The target is a Fis family transcriptional regulator from Pseudidiomarina atlantica, possibly a single domain of it.

Target sequence: MANKNQYVGSSVDDLLKETGELAEVNAVALKRVIAWKIEQKMNAEHLSKTKMAALMRTSRSALDRLLDPTNTSVTLHTLDNAARALGKSLRIELA

Starting minibinder sequence: SVLLRSLDDDGLVEIEMVSPDGRTYRAILQPRPNGGPPTLDDILFALKFALAILEVLRERAERRGDRRRARNIQALIREAEAVIRRLERRIAAQ

The two are predicted to dock like this:
Amino acid sequence: MANKNQYVGSSVDDLLKETGELAEVNAVALKRVIAWKIEQKMNAEHLSKTKMAALMRTSRSALDRLLDPTNTSVTLHTLDNAARALGKSLRIELA
Amino acid sequence: SVLLRSLDDDGLVEIEMVSPDGRTYRAILQPRPNGGPPTLDDILFALKFALAILEVLRERAERRGDRRRARNIQALIREAEAVIRRLERRIAAQ
Repeated sequence: MANKNQYVGSSVDDLLKETGELAEVNAVALKRVIAWKIEQKMNAEHLSKTKMAALMRTSRSALDRLLDPTNTSVTLHTLDNAARALGKSLRIELA
Repeated sequence: SVLLRSLDDDGLVEIEMVSPDGRTYRAILQPRPNGGPPTLDDILFALKFALAILEVLRERAERRGDRRRARNIQALIREAEAVIRRLERRIAAQ
């Protein structure tokens, strides 16, 4: 199948800079949206942080860091585990 | 403007966001590992992700002192929030 999602090119320097910046933006944005959804699930199902961390197969402290809006340092592994616990699969492209 | 569409039958959701200065941002998500059409909850997740991208970009523009870009991104944020509110009402009515 042909690639239909072509990004509109800029100069080579602009593309390289934007690709690096967008990757960082994606990581922060992904953390924020996953944190929001986990809080929604905990509230809807009356789950404690301890129960939620068990569902994610992670520690309570890792969950606390994920949920902390001031913390931008989260591993890809933690984000993937959280997404799977939410029934989501993550595939992100930025043009 | 904010445009939402489902891409083909592989379950991808694309959100295209074009700021007043013409810069284009796209968020493409595959919410289901096995494919199939996205649910309203999947679309909400994708929209929330698109909103979070815009918020991070606005914050970065503000830190750089680029007030024009921040204002243009804020306009997109308001559009995305309006779409999200309508979708949340629809989900709550189910």

All structures and binding outcomes here are computational predictions, and none has been measured.

What happens when the binder's first helix takes the mutation glutamate 59 to alanine?

Result: Predicted affinity is lower. Glu59 forms a salt bridge with the target's Arg32, which alanine cannot do, and the variant has no reliably modelled binding position. The starting sequence remains the working design.

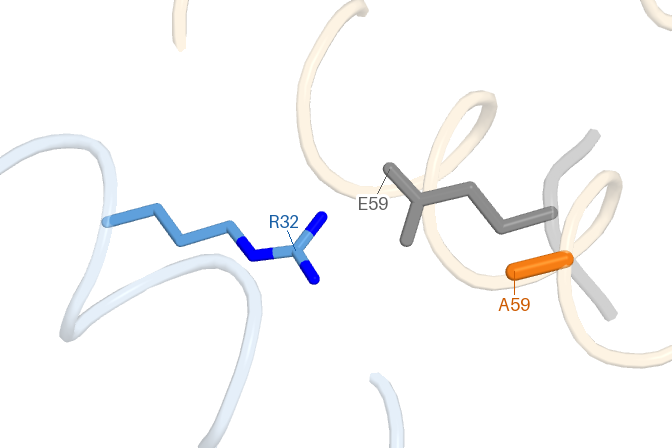
Glutamate 59 to alanine near the target's Arg32, with the old side chain in gray, the new one in orange and target residues in blue. Throughout, dashed lines are the polar contacts of just the one model drawn; the discussion ignores those that don't recur across predictions.

What about leucine 44 to glutamate, in the same helix?

Result: The mutation is predicted to be helpful and enters the working design. Leu44 only grazes the target's Trp36, whereas Glu44 rests against it. The negative charge may also suit the target's nearby Lys37, although no salt bridge appears.

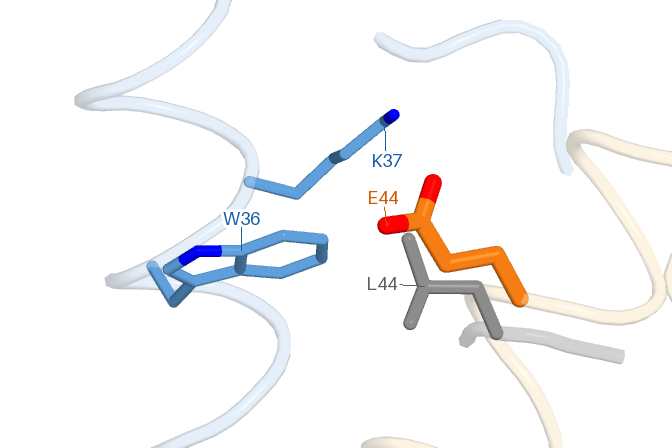
Leucine 44 to glutamate, with the target's Trp36 and Lys37.

How does threonine 24 to alanine fare in the binder's third strand?

Result: It is predicted to be harmless, with no gain, and is not kept. Neither residue makes lasting contact with the target.

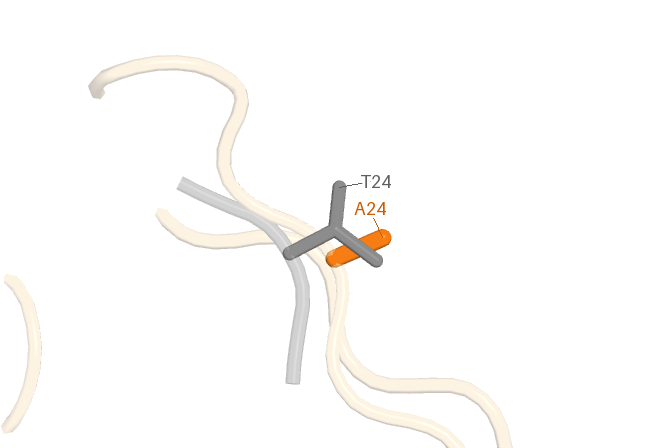
Threonine 24 to alanine, with no target residue close enough to draw.

What follows from phenylalanine 49 to histidine, in the first helix?

Result: Predicted affinity is about the same, so Phe49 stays. Both rings lie against the target's Ala29, Leu30 and Val33. Histidine adds a hydrogen bond to its Asn26, a gain perhaps offset by placing a more polar ring on a hydrophobic patch.

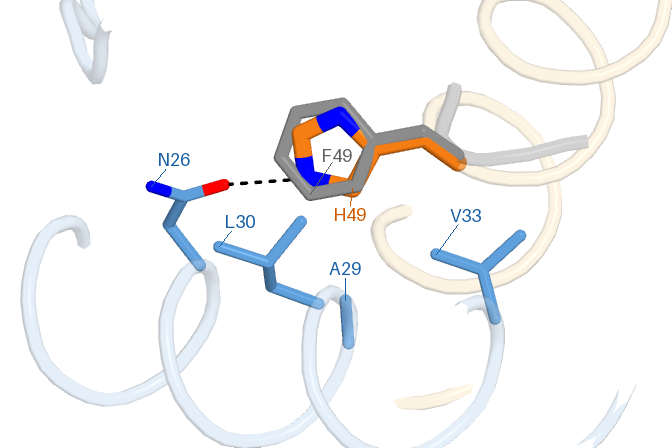
Phenylalanine 49 to histidine, with the target's Asn26, Ala29, Leu30 and Val33.

What does arginine 32 to asparagine do in the loop after the third strand?

Result: Predicted affinity is higher, and this variant becomes the working design. The binder's Arg32 only brushes the target's Ser89, and Asn32 has no persistent contact. The neighbouring Pro33 now meets the target's Gly87, so the benefit may come indirectly from how the loop settles.

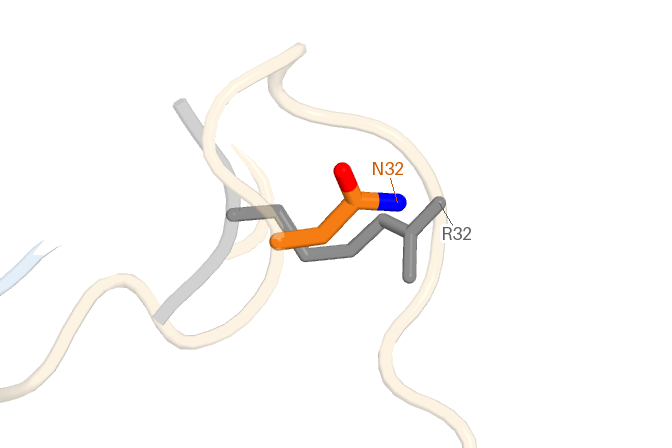
Arginine 32 to asparagine, with no target residue within drawing range.

How do isoleucine 28 to arginine, glutamine 30 to serine and phenylalanine 45 to lysine fare together?

Result: The combination is predicted to be very harmful and is dropped. The variant has no dependable docked structure. In the working design, strand residue Ile28 touches the target's Glu93, loop residue Gln30 shares a backbone hydrogen bond with its Ser89, and helix residue Phe45 contacts its Val33, Lys37, Lys88 and Leu90. Putting lysine among those hydrophobic and positive groups is a plausible cause, but no mutation is isolated.

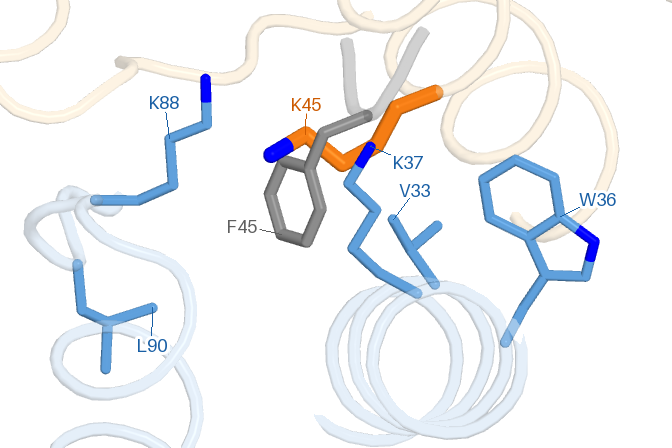
Phenylalanine 45 to lysine, with the target's Val33, Trp36, Lys37, Lys88 and Leu90.

What if the first helix takes glutamate 44 to alanine, lysine 48 to proline and isoleucine 53 to methionine?

Result: Predicted affinity is far lower, and the working design stands. Glu44 and Lys48 normally lean on the target's Trp36, and Ile53 on its Ala29, but this variant cannot be placed with confidence. Proline tends to disrupt helices, though any of the mutations could contribute.

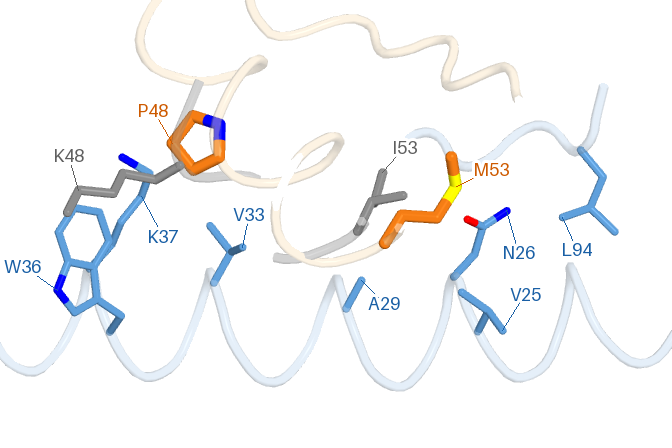
Isoleucine 53 to methionine and lysine 48 to proline, with target residues including Val25, Ala29 and Trp36.

What comes of pairing glutamine 30 to glutamate, in the loop, with phenylalanine 49 to tyrosine, in the helix?

Result: The pair is predicted to be very helpful, and both mutations are carried forward. Glu30 keeps the backbone bond to the target's Ser89 and adds a salt bridge with its Arg91. Tyr49 gives up the target's Ala29, retains Leu30 and Val33, hydrogen bonds to Asn26, and reaches strand residues Leu90 and Arg91. The binder's Thr24 and Tyr25 also gain contacts with the target's Ala95 and Leu94, respectively.

Tyrosine seems to link the target's helix and strand while glutamate supplies a matching charge, but their shares cannot be separated. Histidine also bonded to Asn26 without a gain, so that bond alone is an unlikely explanation.

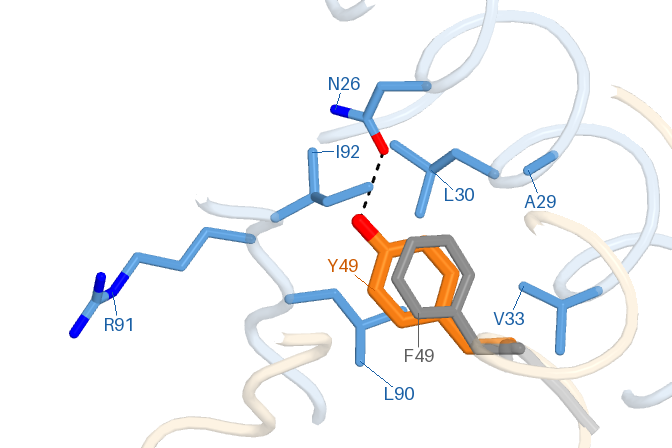
Phenylalanine 49 to tyrosine, with target residues including Asn26, Leu30, Val33, Leu90 and Arg91.

What is the effect of leucine 12 to lysine, in a binder loop?

Result: Predicted affinity hardly moves, and the variant is set aside. Leu12 has no regular target contact, while Lys12 brings a like charge near the target's Arg91. Elsewhere, the binder's Arg26 gains a salt bridge with the target's Glu93, and Phe45 loses contact with the target's Trp36. These effects may cancel.

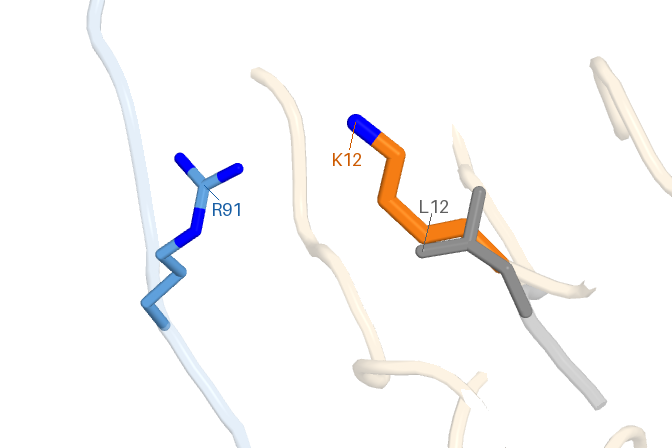
Leucine 12 to lysine, with the target's Arg91.

What if leucine 12 to lysine comes with threonine 24 to alanine and, in the second helix, glutamate 81 to arginine?

Result: Predicted affinity is higher, and all three enter the working design. Lys12 again sits near the target's Arg91, Ala24 preserves threonine's backbone bond to the target's Ala95, and position 81 makes no steady contact with either side chain. The binder's Arg26 pairs with the target's Glu93 and Tyr49 reaches its Ile92, while the binder's Asp41 loses a salt bridge to its Lys88.

The first two mutations were neutral singly, although Ala24 was tried in an earlier design. Arg81 is never tested alone, and the mutated residues' own contacts do not explain the gain.

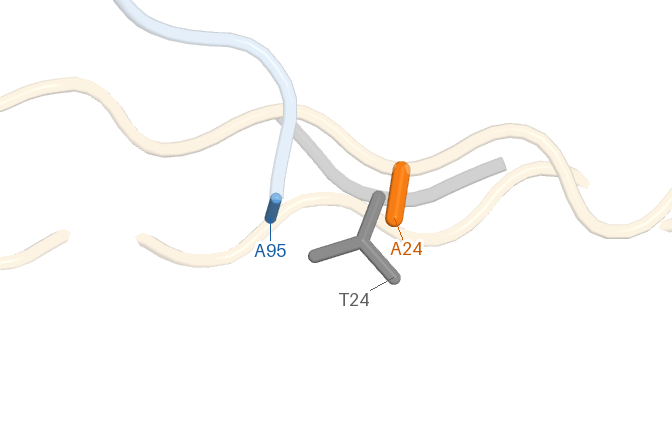
Threonine 24 to alanine, with the target's Ala95.

How does the third strand respond to isoleucine 28 to glutamine?

Result: The mutation is predicted to be very harmful, so Ile28 stays. Isoleucine lies across the target's Arg91 and Glu93. Glutamine keeps the backbone bond to Arg91 but trades that packing for a hydrogen bond to Glu93, and the binder's Arg26 loses its salt bridge there. The new polar contact appears to be poor compensation.

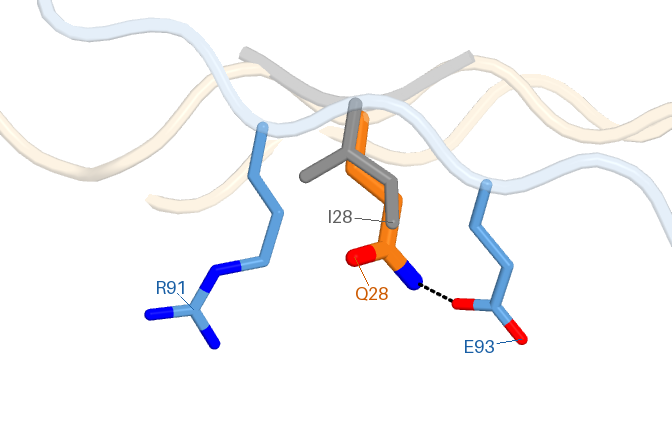
Isoleucine 28 to glutamine, with the target's Arg91 and Glu93.

And isoleucine 28 to tyrosine?

Result: Predicted affinity is again far lower, and the variant is discarded. Tyrosine retains the backbone bond and the packing and hydrogen bonds to the target's Glu93, yet the binder's Arg26 again loses that partner. Both replacements may compete for Glu93, and both lack isoleucine's compact, branched shape, which suits a strand.

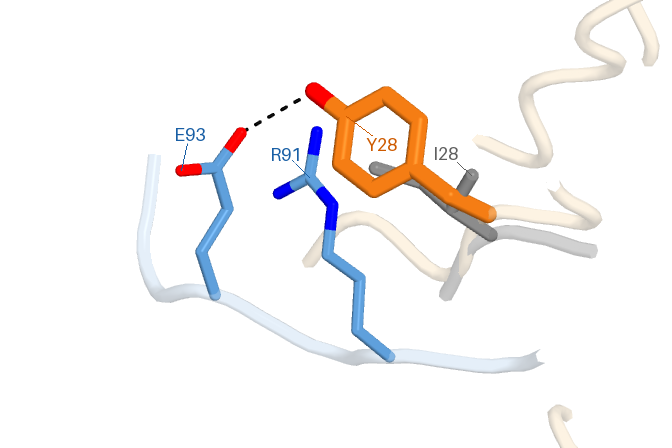
Isoleucine 28 to tyrosine, with the target's Arg91 and Glu93.

What about the next strand position, with leucine 29 to glutamine?

Result: This is predicted to be harmless but no improvement, so Leu29 remains. Glutamine loses leucine's contact with the target's Lys88 but keeps the one with Leu90, which suggests some tolerance for polarity here.

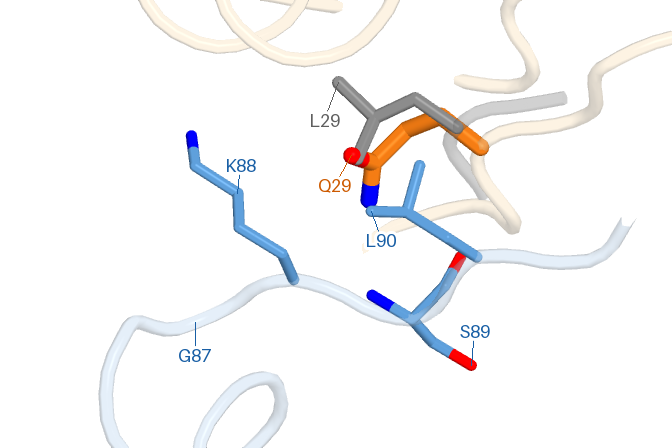
Leucine 29 to glutamine, with the target's Gly87, Lys88, Ser89 and Leu90.

What does alanine 27 to glycine do in the same strand?

Result: Predicted affinity falls sharply, and Ala27 is retained. Both residues touch the target's strand only lightly, but with glycine the binder shifts position. Its Ala24, Tyr25 and Arg26 lose packing against the target's Ala95, Leu22 and Glu93, respectively. Glycine's flexibility may loosen the strand that aligns them.

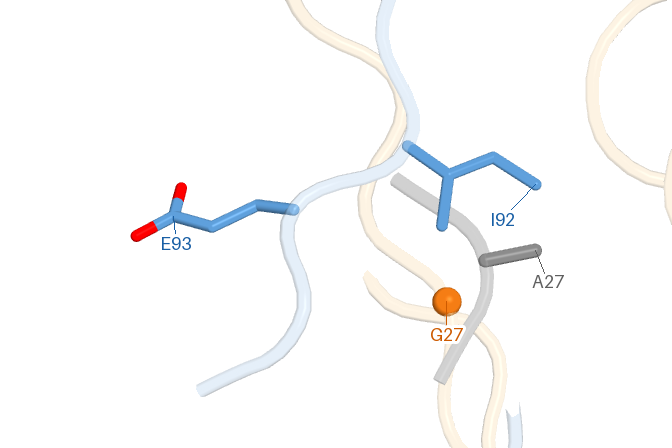
Alanine 27 to glycine near the target's Ile92 and Glu93, with the old binder laid onto the new pose.

How do glutamate 30 to aspartate, in the loop, and arginine 60 to glutamate, in the first helix, fare together?

Result: They are predicted to be very harmful, and neither is kept. No trustworthy bound arrangement emerges. Aspartate may be too short for Glu30's salt bridge to the target's Arg91, while Glu60 would be expected to repel the target's Glu21 and Glu24, both partners of Arg60. Either could account for the loss.

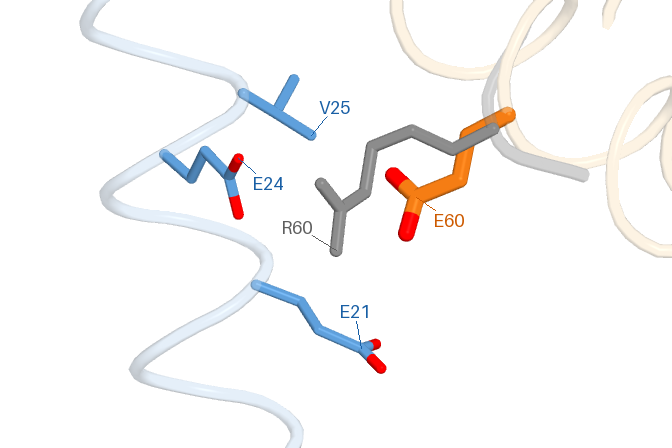
Arginine 60 to glutamate, with the target's Glu21, Glu24 and Val25.

What happens with aspartate 42 to leucine, early in the first helix?

Result: Predicted affinity is much lower, so Asp42 stays. Leucine cannot replace its salt bridge with the target's Lys88, and the variant's binding position becomes uncertain. That charge pair probably helps anchor this end of the helix.

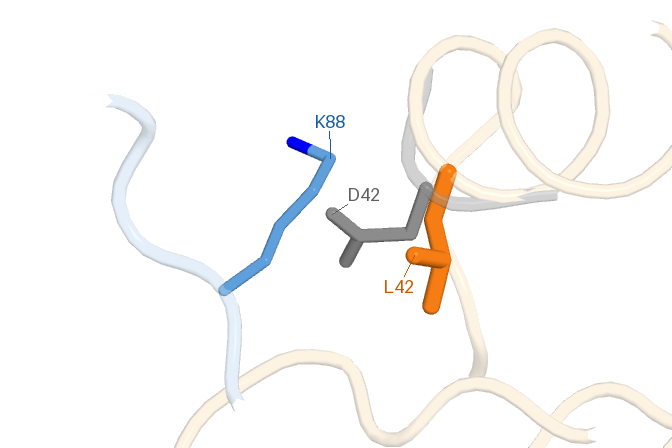
Aspartate 42 to leucine, with the target's Lys88.

What about lysine 12 to glutamine, back in the loop?

Result: Predicted affinity is essentially unchanged, and Lys12 remains. Glutamine removes the like charge near the target's Arg91 and only skims that residue, so any repulsion seems minor.

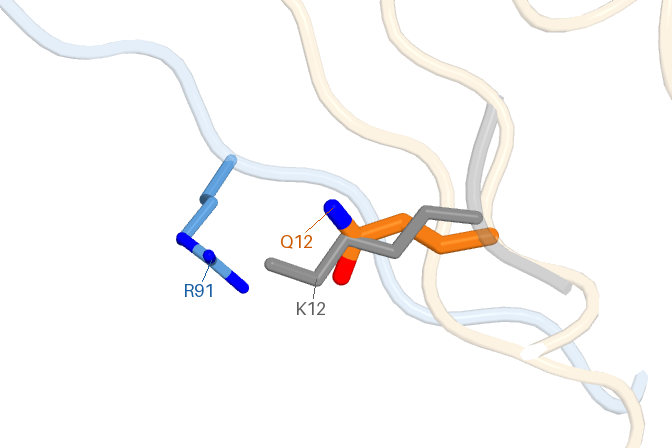
Lysine 12 to glutamine, with the target's Arg91.

What follows when the first helix takes phenylalanine 45 to leucine and lysine 48 to isoleucine?

Result: The pair is predicted to be harmful and is not adopted. Phe45 spans the target's Val33, Trp36, Lys37, Lys88 and Leu90, but leucine reaches only Lys88. Ile48 keeps lysine's contact with Trp36. The missing ring is the likelier cause, though it is not tested alone.

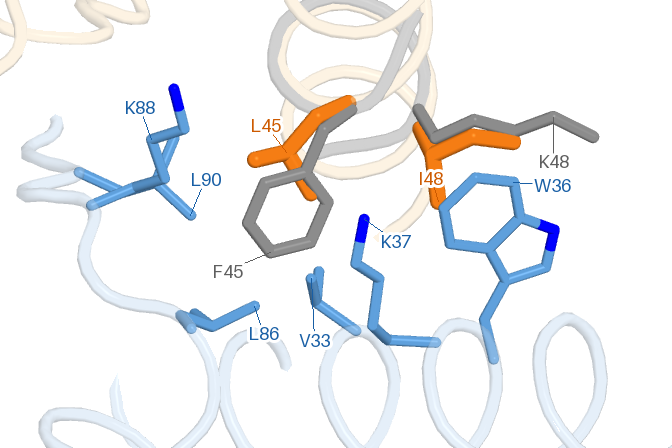
Phenylalanine 45 to leucine and lysine 48 to isoleucine, with target residues including Val33, Trp36, Lys88 and Leu90.

What is the effect of tyrosine 49 to glycine, in that helix?

Result: Predicted affinity drops steeply, and Tyr49 stays. Tyrosine fits among the target's Leu30, Val33, Leu90, Arg91 and Ile92, hydrogen bonding to Asn26 and the Ile92 backbone. Glycine leaves only glancing contacts, probably opening a cavity and weakening the binder's helix.

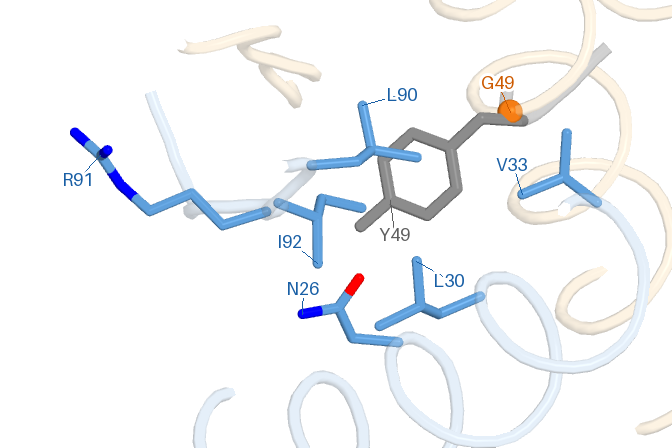
Tyrosine 49 to glycine, with target residues including Asn26, Leu30, Val33, Leu90 and Ile92.

The best design overall is the working design carrying Lys12, Ala24, Glu30, Asn32, Glu44, Tyr49 and Arg81. Its interface is modelled with confidence, and its predicted affinity is far higher than at the start.

Final sequence: SVLLRSLDDDGKVEIEMVSPDGRAYRAILEPNPNGGPPTLDDIEFALKYALAILEVLRERAERRGDRRRARNIQALIREARAVIRRLERRIAAQ

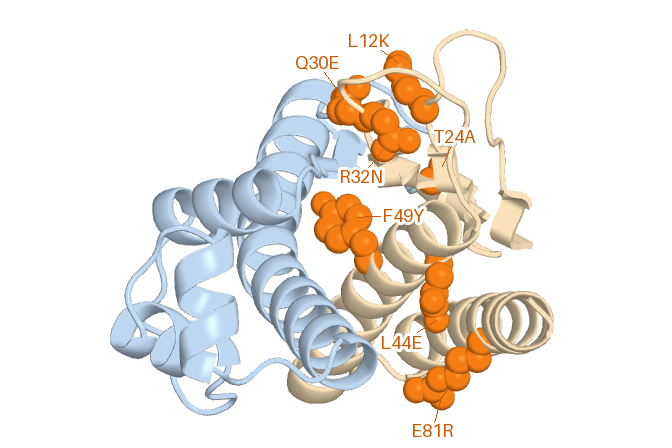
The final complex, with the target in pale blue, the binder in pale orange and the side chains that differ from the start as orange spheres.

The predictions favor a binder that pairs a strand with the target's Ser89 to Ala95 and lays a helix along its Glu21 to Lys37. In the binder's strand, they favor Ala27 over glycine and branched, nonpolar Ile28 over glutamine or tyrosine, with Arg26 free to meet the target's Glu93. In the helix, they favor aromatic rings at 45 and 49, especially Tyr49 alongside Glu30 in the loop. Ala52, Ile53, Val56 and Leu57 cover the target's Val25 to Ala29, though none is tested alone.

Around this core, the models favor matching charges: binder Glu30 with target Arg91, Asp42 with Lys88, Glu59 with Arg32, and Arg60 with Glu21 and Glu24. They also prefer Glu44 beside the target's Trp36 and Asn32 in the binder's loop, while positions 12, 24 and 29 tolerate the substitutions tried. They argue against removing the rings, losing or reversing the paired charges, putting glycine or proline within the contacting strand or helix, and counting on an added hydrogen bond alone to improve binding.